Substitutions in a minibinder against the chi subunit of DNA polymerase III

The target is the chi subunit of DNA polymerase III from Pseudomonadota.

Target sequence: MTKIDFYVGKTHGLQARLMLACKVVVKAYQQQMHTYIHTDSATTSQRLDDLLWTFNDLLFIPHALAPVREQNELILIGHDHEPMENCGLLINLSNEVPGFFSRFERLAEILDQEEPVIHAGRKRYQFYRDRGYNLDYHQLKI

Starting binder sequence: NLTPAEIAKRGHIKKEFYKFGSRVGFESDNEKFEKLYDFIEEKRGPITKITDDQLEEVMEEFVEENRQ

Backbone model:
């Protein structure tokens, strides 16, 4: 049954949430976990793709944009994509429950202090709680 | 100490080299990226001034010299 972690940052704006997602990806990559990042648009997917190349000059995080994967990359970014394989970690950057979330071993929900994000996030938290999922809540200093 | 422009250009070079290496069967890692940046500066000058055409040429040269 999927293990669900909520990470709540103290910042506002999409860029800070994308940076949080990058930090989660680094930990997942260090553990050799297959990871899918679910975004809400092609624009957000492209921004995250670019950010993973630049956010930390000392790091190399091989990744691909769904559905194209050329090097068996552990890290995949997508929107309007439904993974059928390699369902280790799901990182949710959308405001909806991904319909395929239960295929994954772990789910990371990335929230910030924007009111619509908080509101949608509370609804998802209740959805998971009402269905008996294992939930943890992490209030971040960033 | 790298400037924001240098960091951005290094990231662009990293992305392009990863794509190039995938096409020609050359594996990328952090050590190779650092060697590539040094190689570019030796062969073409500051990485912030390299054009995409020059980058493509120098990546071919780099792989030729570092493929074993």
């Amino acid at each position: 049954m999927t293990k669900i972690d909520f990470y709540v940052g103290k910042t506002h704006g999409l860029q800070a949430r994308l940076m949080l997602a990058c930090k989660v990806v680094v930990k997942a990559y260090q553990q050799q976990m297959h990871t899918y990042i679910h975004t809400d648009s092609a624009t957000t997917s492209q921004r995250l793709d670019d950010l993973l190349w630049t956010f930390n000059d000392l790091l190399f995080i091989p990744h691909a944009l769904a559905p194209v994967r050329e090097q068996n990359e552990l890290i995949l970014i997508g929107h309007d994509h439904e993974p059928m394989e390699n369902c280790g970690l799901l990182i949710n950057l959308s405001n909806e429950v991904p319909g395929f979330f239960s295929r994954f071993e772990r789910l990371a929900e990335i929230l910030d202090q924007e009111e619509p994000v908080i509101h949608a996030g509370r609804k998802r938290y209740q959805f998971y709680r009402d269905r008996g999922y294992n939930l943890d809540y992490h209030q971040l200093k960033i | 100490n790298l400037t924001p422009a240098e960091i951005a250009k290094r990231g662009h070079i990293k992305k392009e080299f990863y794509k190039f290496g995938s096409r020609v069967g050359f594996e990328s890692d952090n050590e190779k990226f650092e060697k590539l940046y040094d190689f570019i500066e030796e062969k073409r000058g500051p990485i912030t001034k390299i054009t995409d055409d020059q980058l493509e040429e120098v990546m071919e040269e780099f792989v030729e010299e570092n493929r074993q």

All the structures and binding effects described here come from computation, and none has been observed in an experiment.

The first round makes Y18->H + D53->E in the binder, and predicted binding is about the same, so the starting design remains the baseline. Y18, on helix 1, lies against the target's W53, F60, P62, Q71 and E73 and hydrogen-bonds to E73. The smaller histidine ring gives up F60 and Q71 but keeps the rest, including the hydrogen bond, which may be why it is tolerated. Binder position 53, on helix 3, has no lasting contact with the target either way.

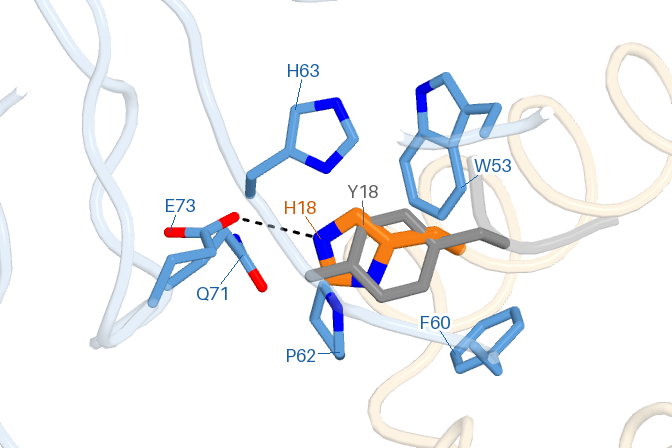
Y18->H, with the old side chain in gray, the new one in orange, and target residues including W53, F60, P62 and E73 in blue. Dashes in these pictures mark polar contacts in a single prediction; a bond that most other predictions lack is treated as absent in the text.

Round two tries Y18->V, which is predicted to bind far more weakly and is dropped. The variant cannot be placed reliably on the target, so only the old contacts can guide us. Valine is short and branched, with no ring to lay against the target's W53 and P62 and no polar group for E73. It probably loses what tyrosine and histidine both supply.

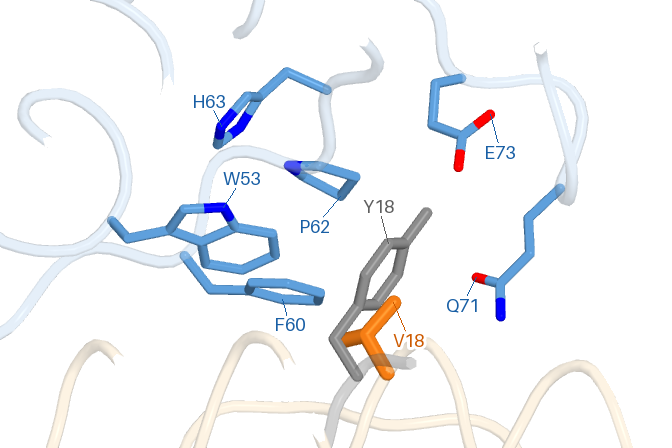
Y18->V among the target's W53, F60, P62, H63, Q71 and E73.

With E34->L on helix 2, predicted binding is essentially unchanged. The glutamate only grazes the target's D57, whereas leucine rests against its L58. Elsewhere, the binder's K14 gains hydrogen bonds to the target backbone at W53 and N56, while its K15 loses a salt bridge to the target's D49. These changes may offset one another, and the baseline keeps E34.

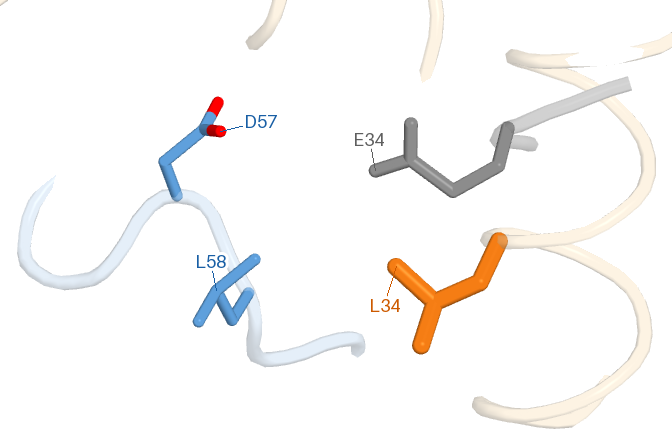
E34->L beside the target's D57 and L58.

Round four makes L2->M, in the binder's N-terminal loop. This variant is predicted to bind more tightly and becomes the baseline. Leucine and methionine both only brush the target's D57 here, so the contacts do not explain the gain.

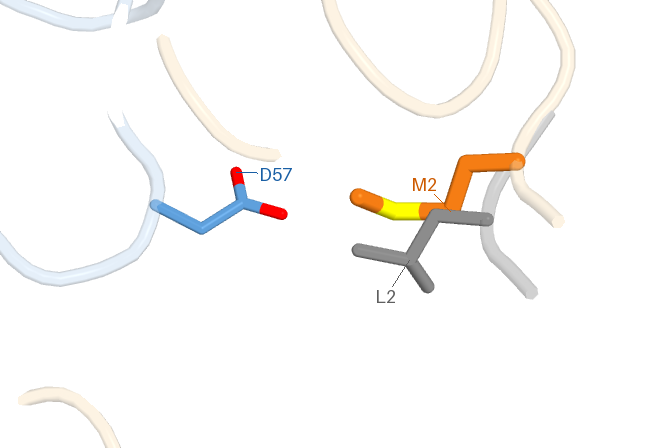
L2->M near the target's D57, with the old binder superimposed on the new pose.

Next comes K14->R + S28->W, predicted to bind much more weakly and set aside. K14, on helix 1, lies against the target's W53 and F60 and hydrogen-bonds to the backbone of N56, D57 and L59. Arginine keeps those bonds and even adds a salt bridge with D57, but no longer meets F60. Tryptophan at loop position 28 touches F60 as serine does, while the binder's F17 loses F60 and its Y18 and K19 lose the target's E70. The bulkier pair may disturb the fit around F60, though neither substitution can be blamed separately.

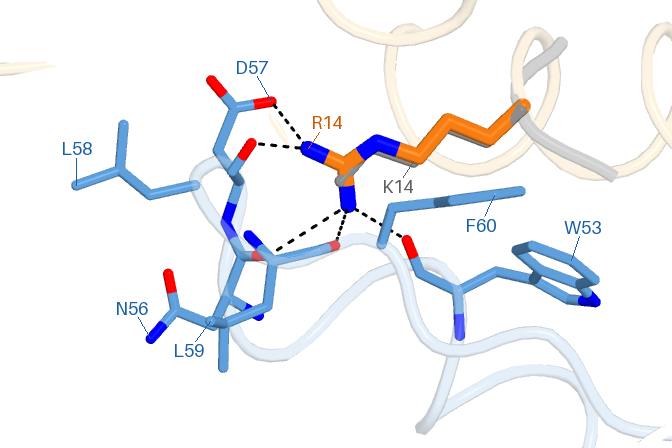
K14->R with the target's W53 and its loop from N56 to F60.

In round six, K15->H + K19->Y + F33->Y brings a large drop in predicted binding, with no dependable model of the complex, and is not kept. In the baseline, K15 forms a salt bridge with the target's D49 and leans on W53, K19 touches the target's E70, and F33 meets its F60. A mostly neutral histidine would be a poor partner for D49, and removing both lysines takes positive charge away from an acidic surface. That is a plausible cause, but the new hydroxyl at position 33 could also matter.

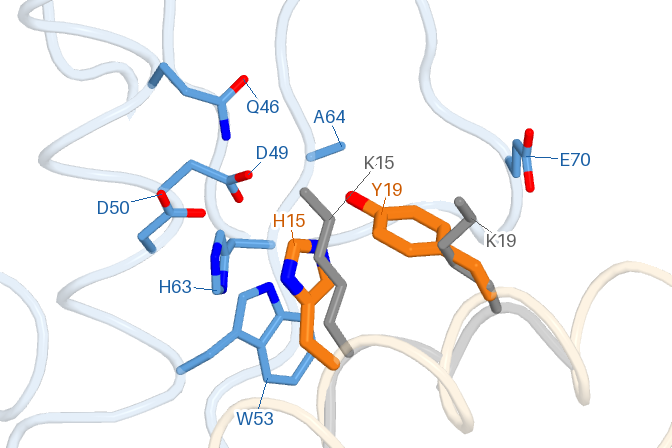
K15->H + K19->Y with target residues including D49, D50, W53 and E70.

The variant A8->D + K14->V + N30->Y is also predicted to bind far more weakly, and the baseline stands. Its position on the target is uncertain. Valine lacks the reach and the amino group with which K14 engages the target's loop backbone. Tyrosine adds bulk where N30 hydrogen-bonds to the backbone of the target's L58 and touches F60, and aspartate adds a charge where A8 skims the target's T54. Any of these could contribute.

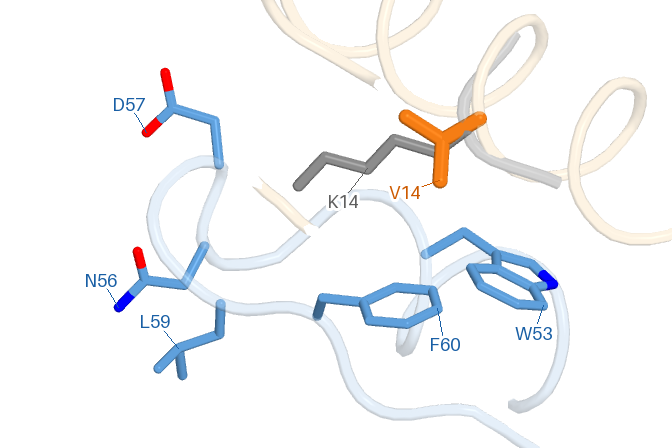
K14->V beside the target's W53, N56, D57, L59 and F60.

Round eight combines Y18->H + N30->M. The pair is predicted to bind more tightly, and both substitutions join M2 in the baseline. H18 again holds the target's W53, P62 and E73, including the hydrogen bond, although helix 1 gives up contacts with the target's E70 and Q71. On helix 2, M30 trades the asparagine's backbone hydrogen bond for contact across the target's L58, L59 and F60, a hydrophobic stretch well suited to a flexible, nonpolar side chain. Since the earlier variant with H18 is neutral, it is tempting to credit methionine, but the backgrounds differ and N30->M is not tested alone.

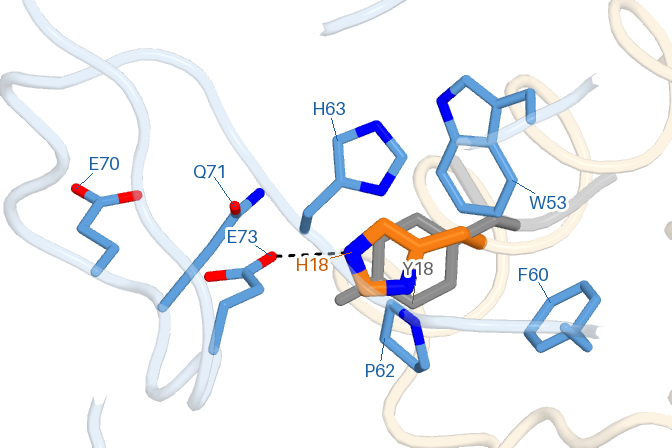
Y18->H with target residues including W53, P62, E70, Q71 and E73.

G11->H, on helix 1, makes no appreciable difference to predicted binding. Glycine scarcely reaches the target's W53 and T54, while histidine sits against T54 and hydrogen-bonds to D57. The binder's I7 also picks up D57, but its M2 and R10 stop resting against that residue, and the R10 salt bridge goes. This looks like an exchange of partners around D57 with no net benefit, and glycine stays.

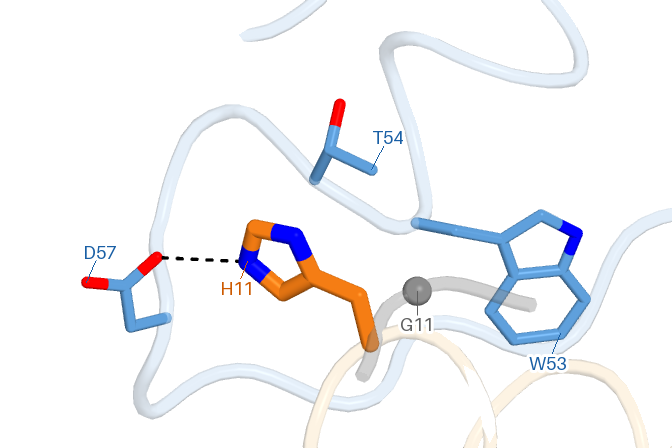
G11->H near the target's W53, T54 and D57.

Round ten makes R10->H + K14->F, and the result is predicted to bind much more weakly. No trustworthy arrangement of the complex emerges, and neither substitution is carried forward. R10 ordinarily holds the target's D57 through both a salt bridge and a backbone hydrogen bond, next to the backbone bonds made by K14. Histidine is shorter and largely uncharged, and a phenylalanine side chain cannot donate hydrogen bonds, so together they probably dismantle the polar attachment to this loop.

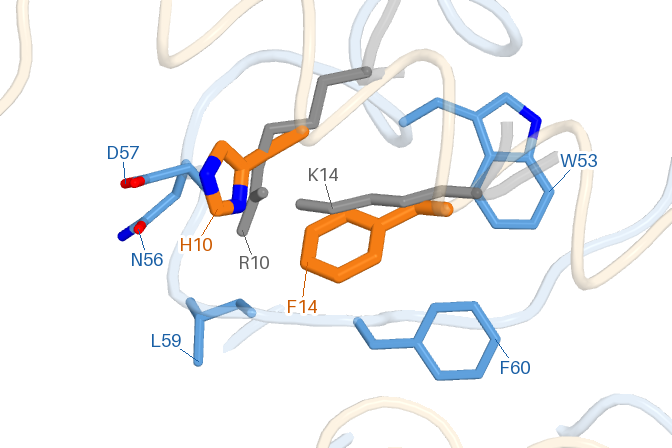
R10->H + K14->F with the target's W53, N56, D57, L59 and F60.

For D29->M + F33->M, the prediction is again far weaker binding, leaving the baseline as it is. Locally little looks amiss: M29, in the binder's loop, makes fuller contact with the target's F60 than aspartate does, and M33 still touches that ring. However, the binder's F17 loses F60, and its R10 loses its close packing and backbone hydrogen bond with the target's D57. The cost may lie in these indirect changes, which cannot be assigned to either methionine.

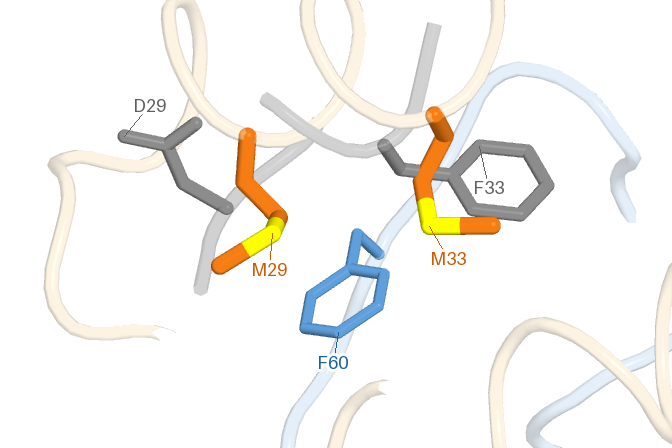
D29->M + F33->M around the target's F60.

Round twelve, K14->W + K15->I + D29->F, is predicted to bind far more weakly and is discarded. With no well-defined complex, the new contacts are unknown. Both baseline lysines lie against the target's W53, but their charged tips also engage the target, K14 at the loop backbone and K15 at D49. Hydrophobic replacements presumably cannot do both jobs. The effect of phenylalanine at position 29, on the fringe of the target's F60, cannot be separated out.

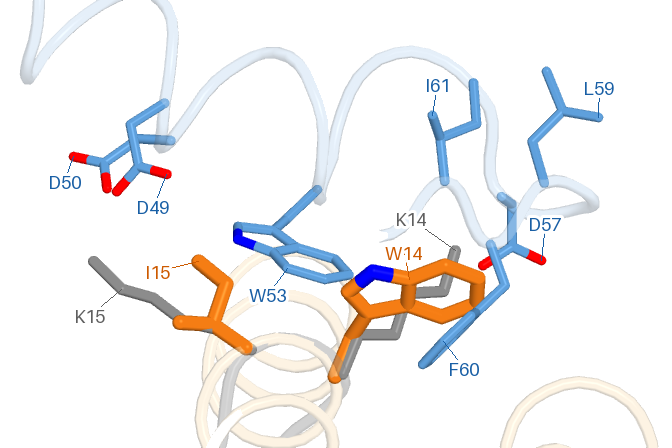
K14->W + K15->I, with the variant superimposed on the earlier design's pose, near target residues including D49, W53, D57 and F60.

M2->H + K14->S + S22->H likewise weakens predicted binding sharply and is not retained. The binder's placement is again unresolved. In the current baseline, M2 rests on the target's D57, and S22 makes only glancing contact with its Q71. Serine at position 14 can donate a hydrogen bond, but it is uncharged and probably too short to reach the backbone that lysine binds. Losing M2, which helps in round four, may add to the damage.

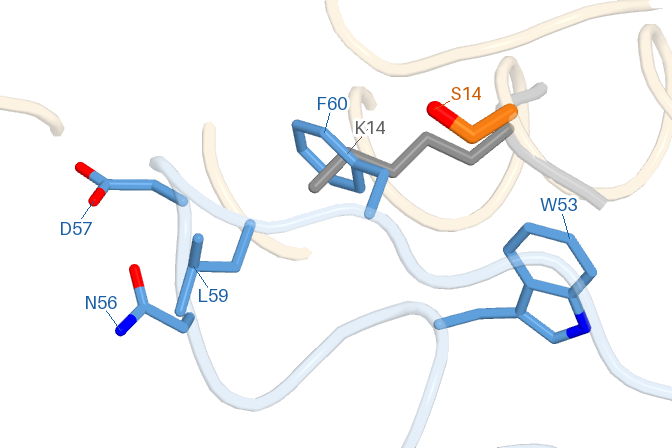
K14->S facing the target's W53, N56, D57, L59 and F60.

In round fourteen, S22->T + D29->E is predicted to bind more weakly, so the baseline is unchanged. Threonine makes firmer contact with the target's Q71, and glutamate remains as marginal to its F60 as aspartate is. The binder's K14 exchanges a backbone hydrogen bond at the target's D57 for one at W53. These modest shifts offer no clear explanation for the loss.

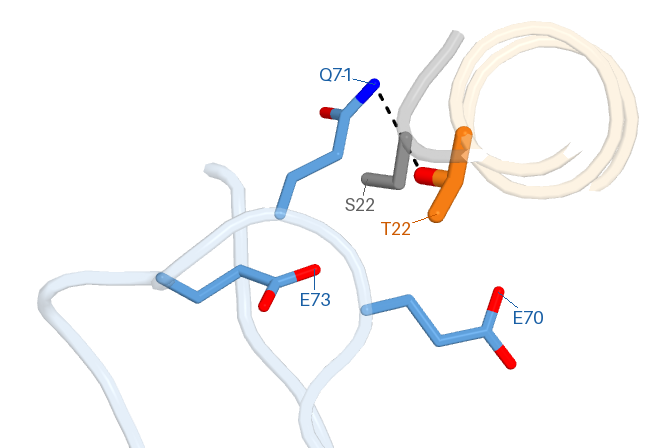
S22->T beside the target's E70, Q71 and E73.

The next round makes M2->N + R10->N + K14->I, which is predicted to bind much more weakly and is rejected. There is no reliable bound structure to inspect, but all of the replaced residues contact the target's D57 in the baseline. Asparagine cannot reproduce the R10 salt bridge, and isoleucine cannot make the K14 hydrogen bonds, so a lost hold on that part of the loop is the likely explanation.

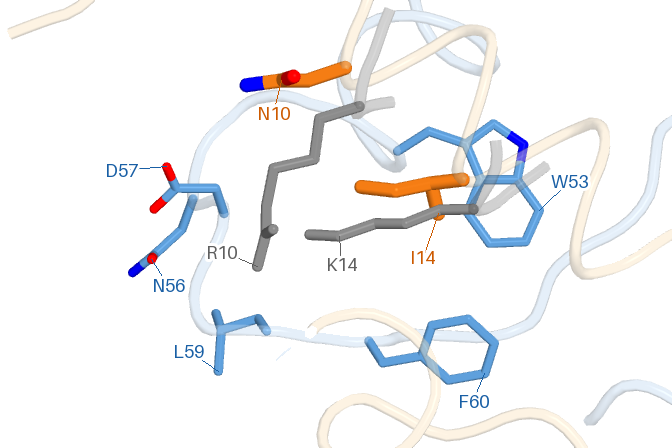
R10->N + K14->I with the target's W53, N56, D57, L59 and F60.

Round sixteen tries S22->I + S28->A + F33->V, which is predicted to bind more tightly and becomes the baseline. I22 settles against the target's N72, where serine only skirts Q71. A28 and V33 both keep contact with the target's F60 despite being smaller, and the binder's H18 now reaches that ring while its F17 lets go. Small nonpolar side chains may let F60 sit more comfortably, but the gain belongs to the set as a whole. It comes even though R10 loses its backbone hydrogen bond to the target's D57 and the binder's E34 ends up near that like charge.

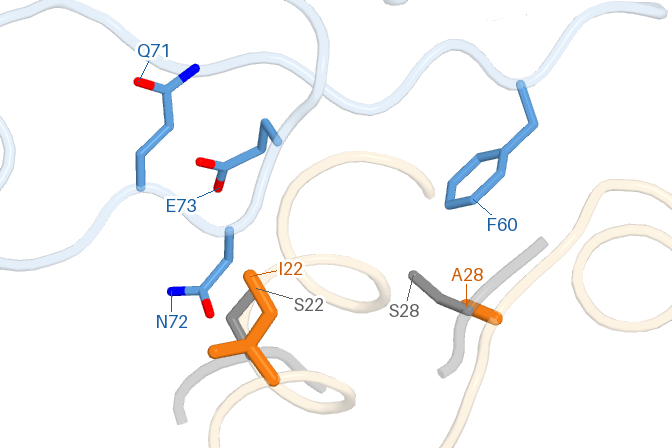
S22->I + S28->A with the target's F60, Q71, N72 and E73.

This baseline is the best design of the series and is predicted to bind far more tightly than the start. It carries L2->M + Y18->H + S22->I + S28->A + N30->M + F33->V.

Final binder sequence: NMTPAEIAKRGHIKKEFHKFGIRVGFEADMEKVEKLYDFIEEKRGPITKITDDQLEEVMEEFVEENRQ

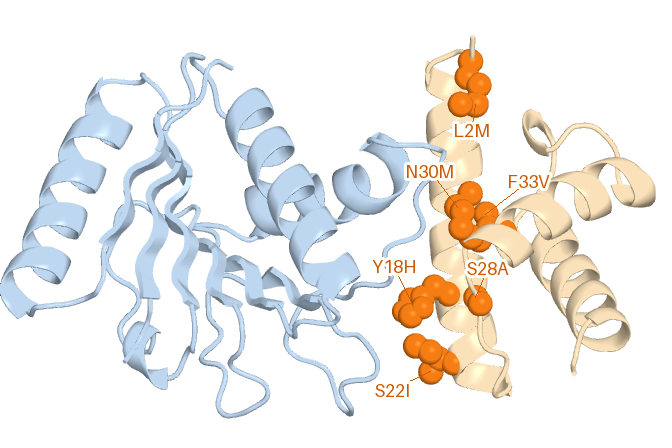
The whole final complex, with the target in pale blue, the binder in pale orange, and the side chains that differ from the start as orange spheres.

For this target, the predictions favor long, positively charged side chains along the binder's helix 1. R10 pairs with the target's D57, K15 pairs with its D49, and K14 lies against W53 and F60 while bonding to the backbone of N56, D57 and L59. Every variant that replaces K14, even with arginine, is predicted to bind far more weakly, although each carries other substitutions too. At binder position 18, the preference is for a ring that can also hydrogen-bond to the target's E73, with tyrosine and histidine both serving.

Around the target's L58, L59 and F60, the predictions favor nonpolar side chains of modest bulk: methionine at binder position 30, alanine at 28 and valine at 33, along with isoleucine at 22 against the target's N72. These are supported as combinations, whereas methionine at position 2 helps by itself, for reasons that remain unclear. The predictions argue against stripping the positive charges from helix 1 or putting valine at position 18 and, less directly, against a bulky residue at 28 or replacing D29. An added contact is worth judging alongside what it displaces, especially at the target's D57 and F60.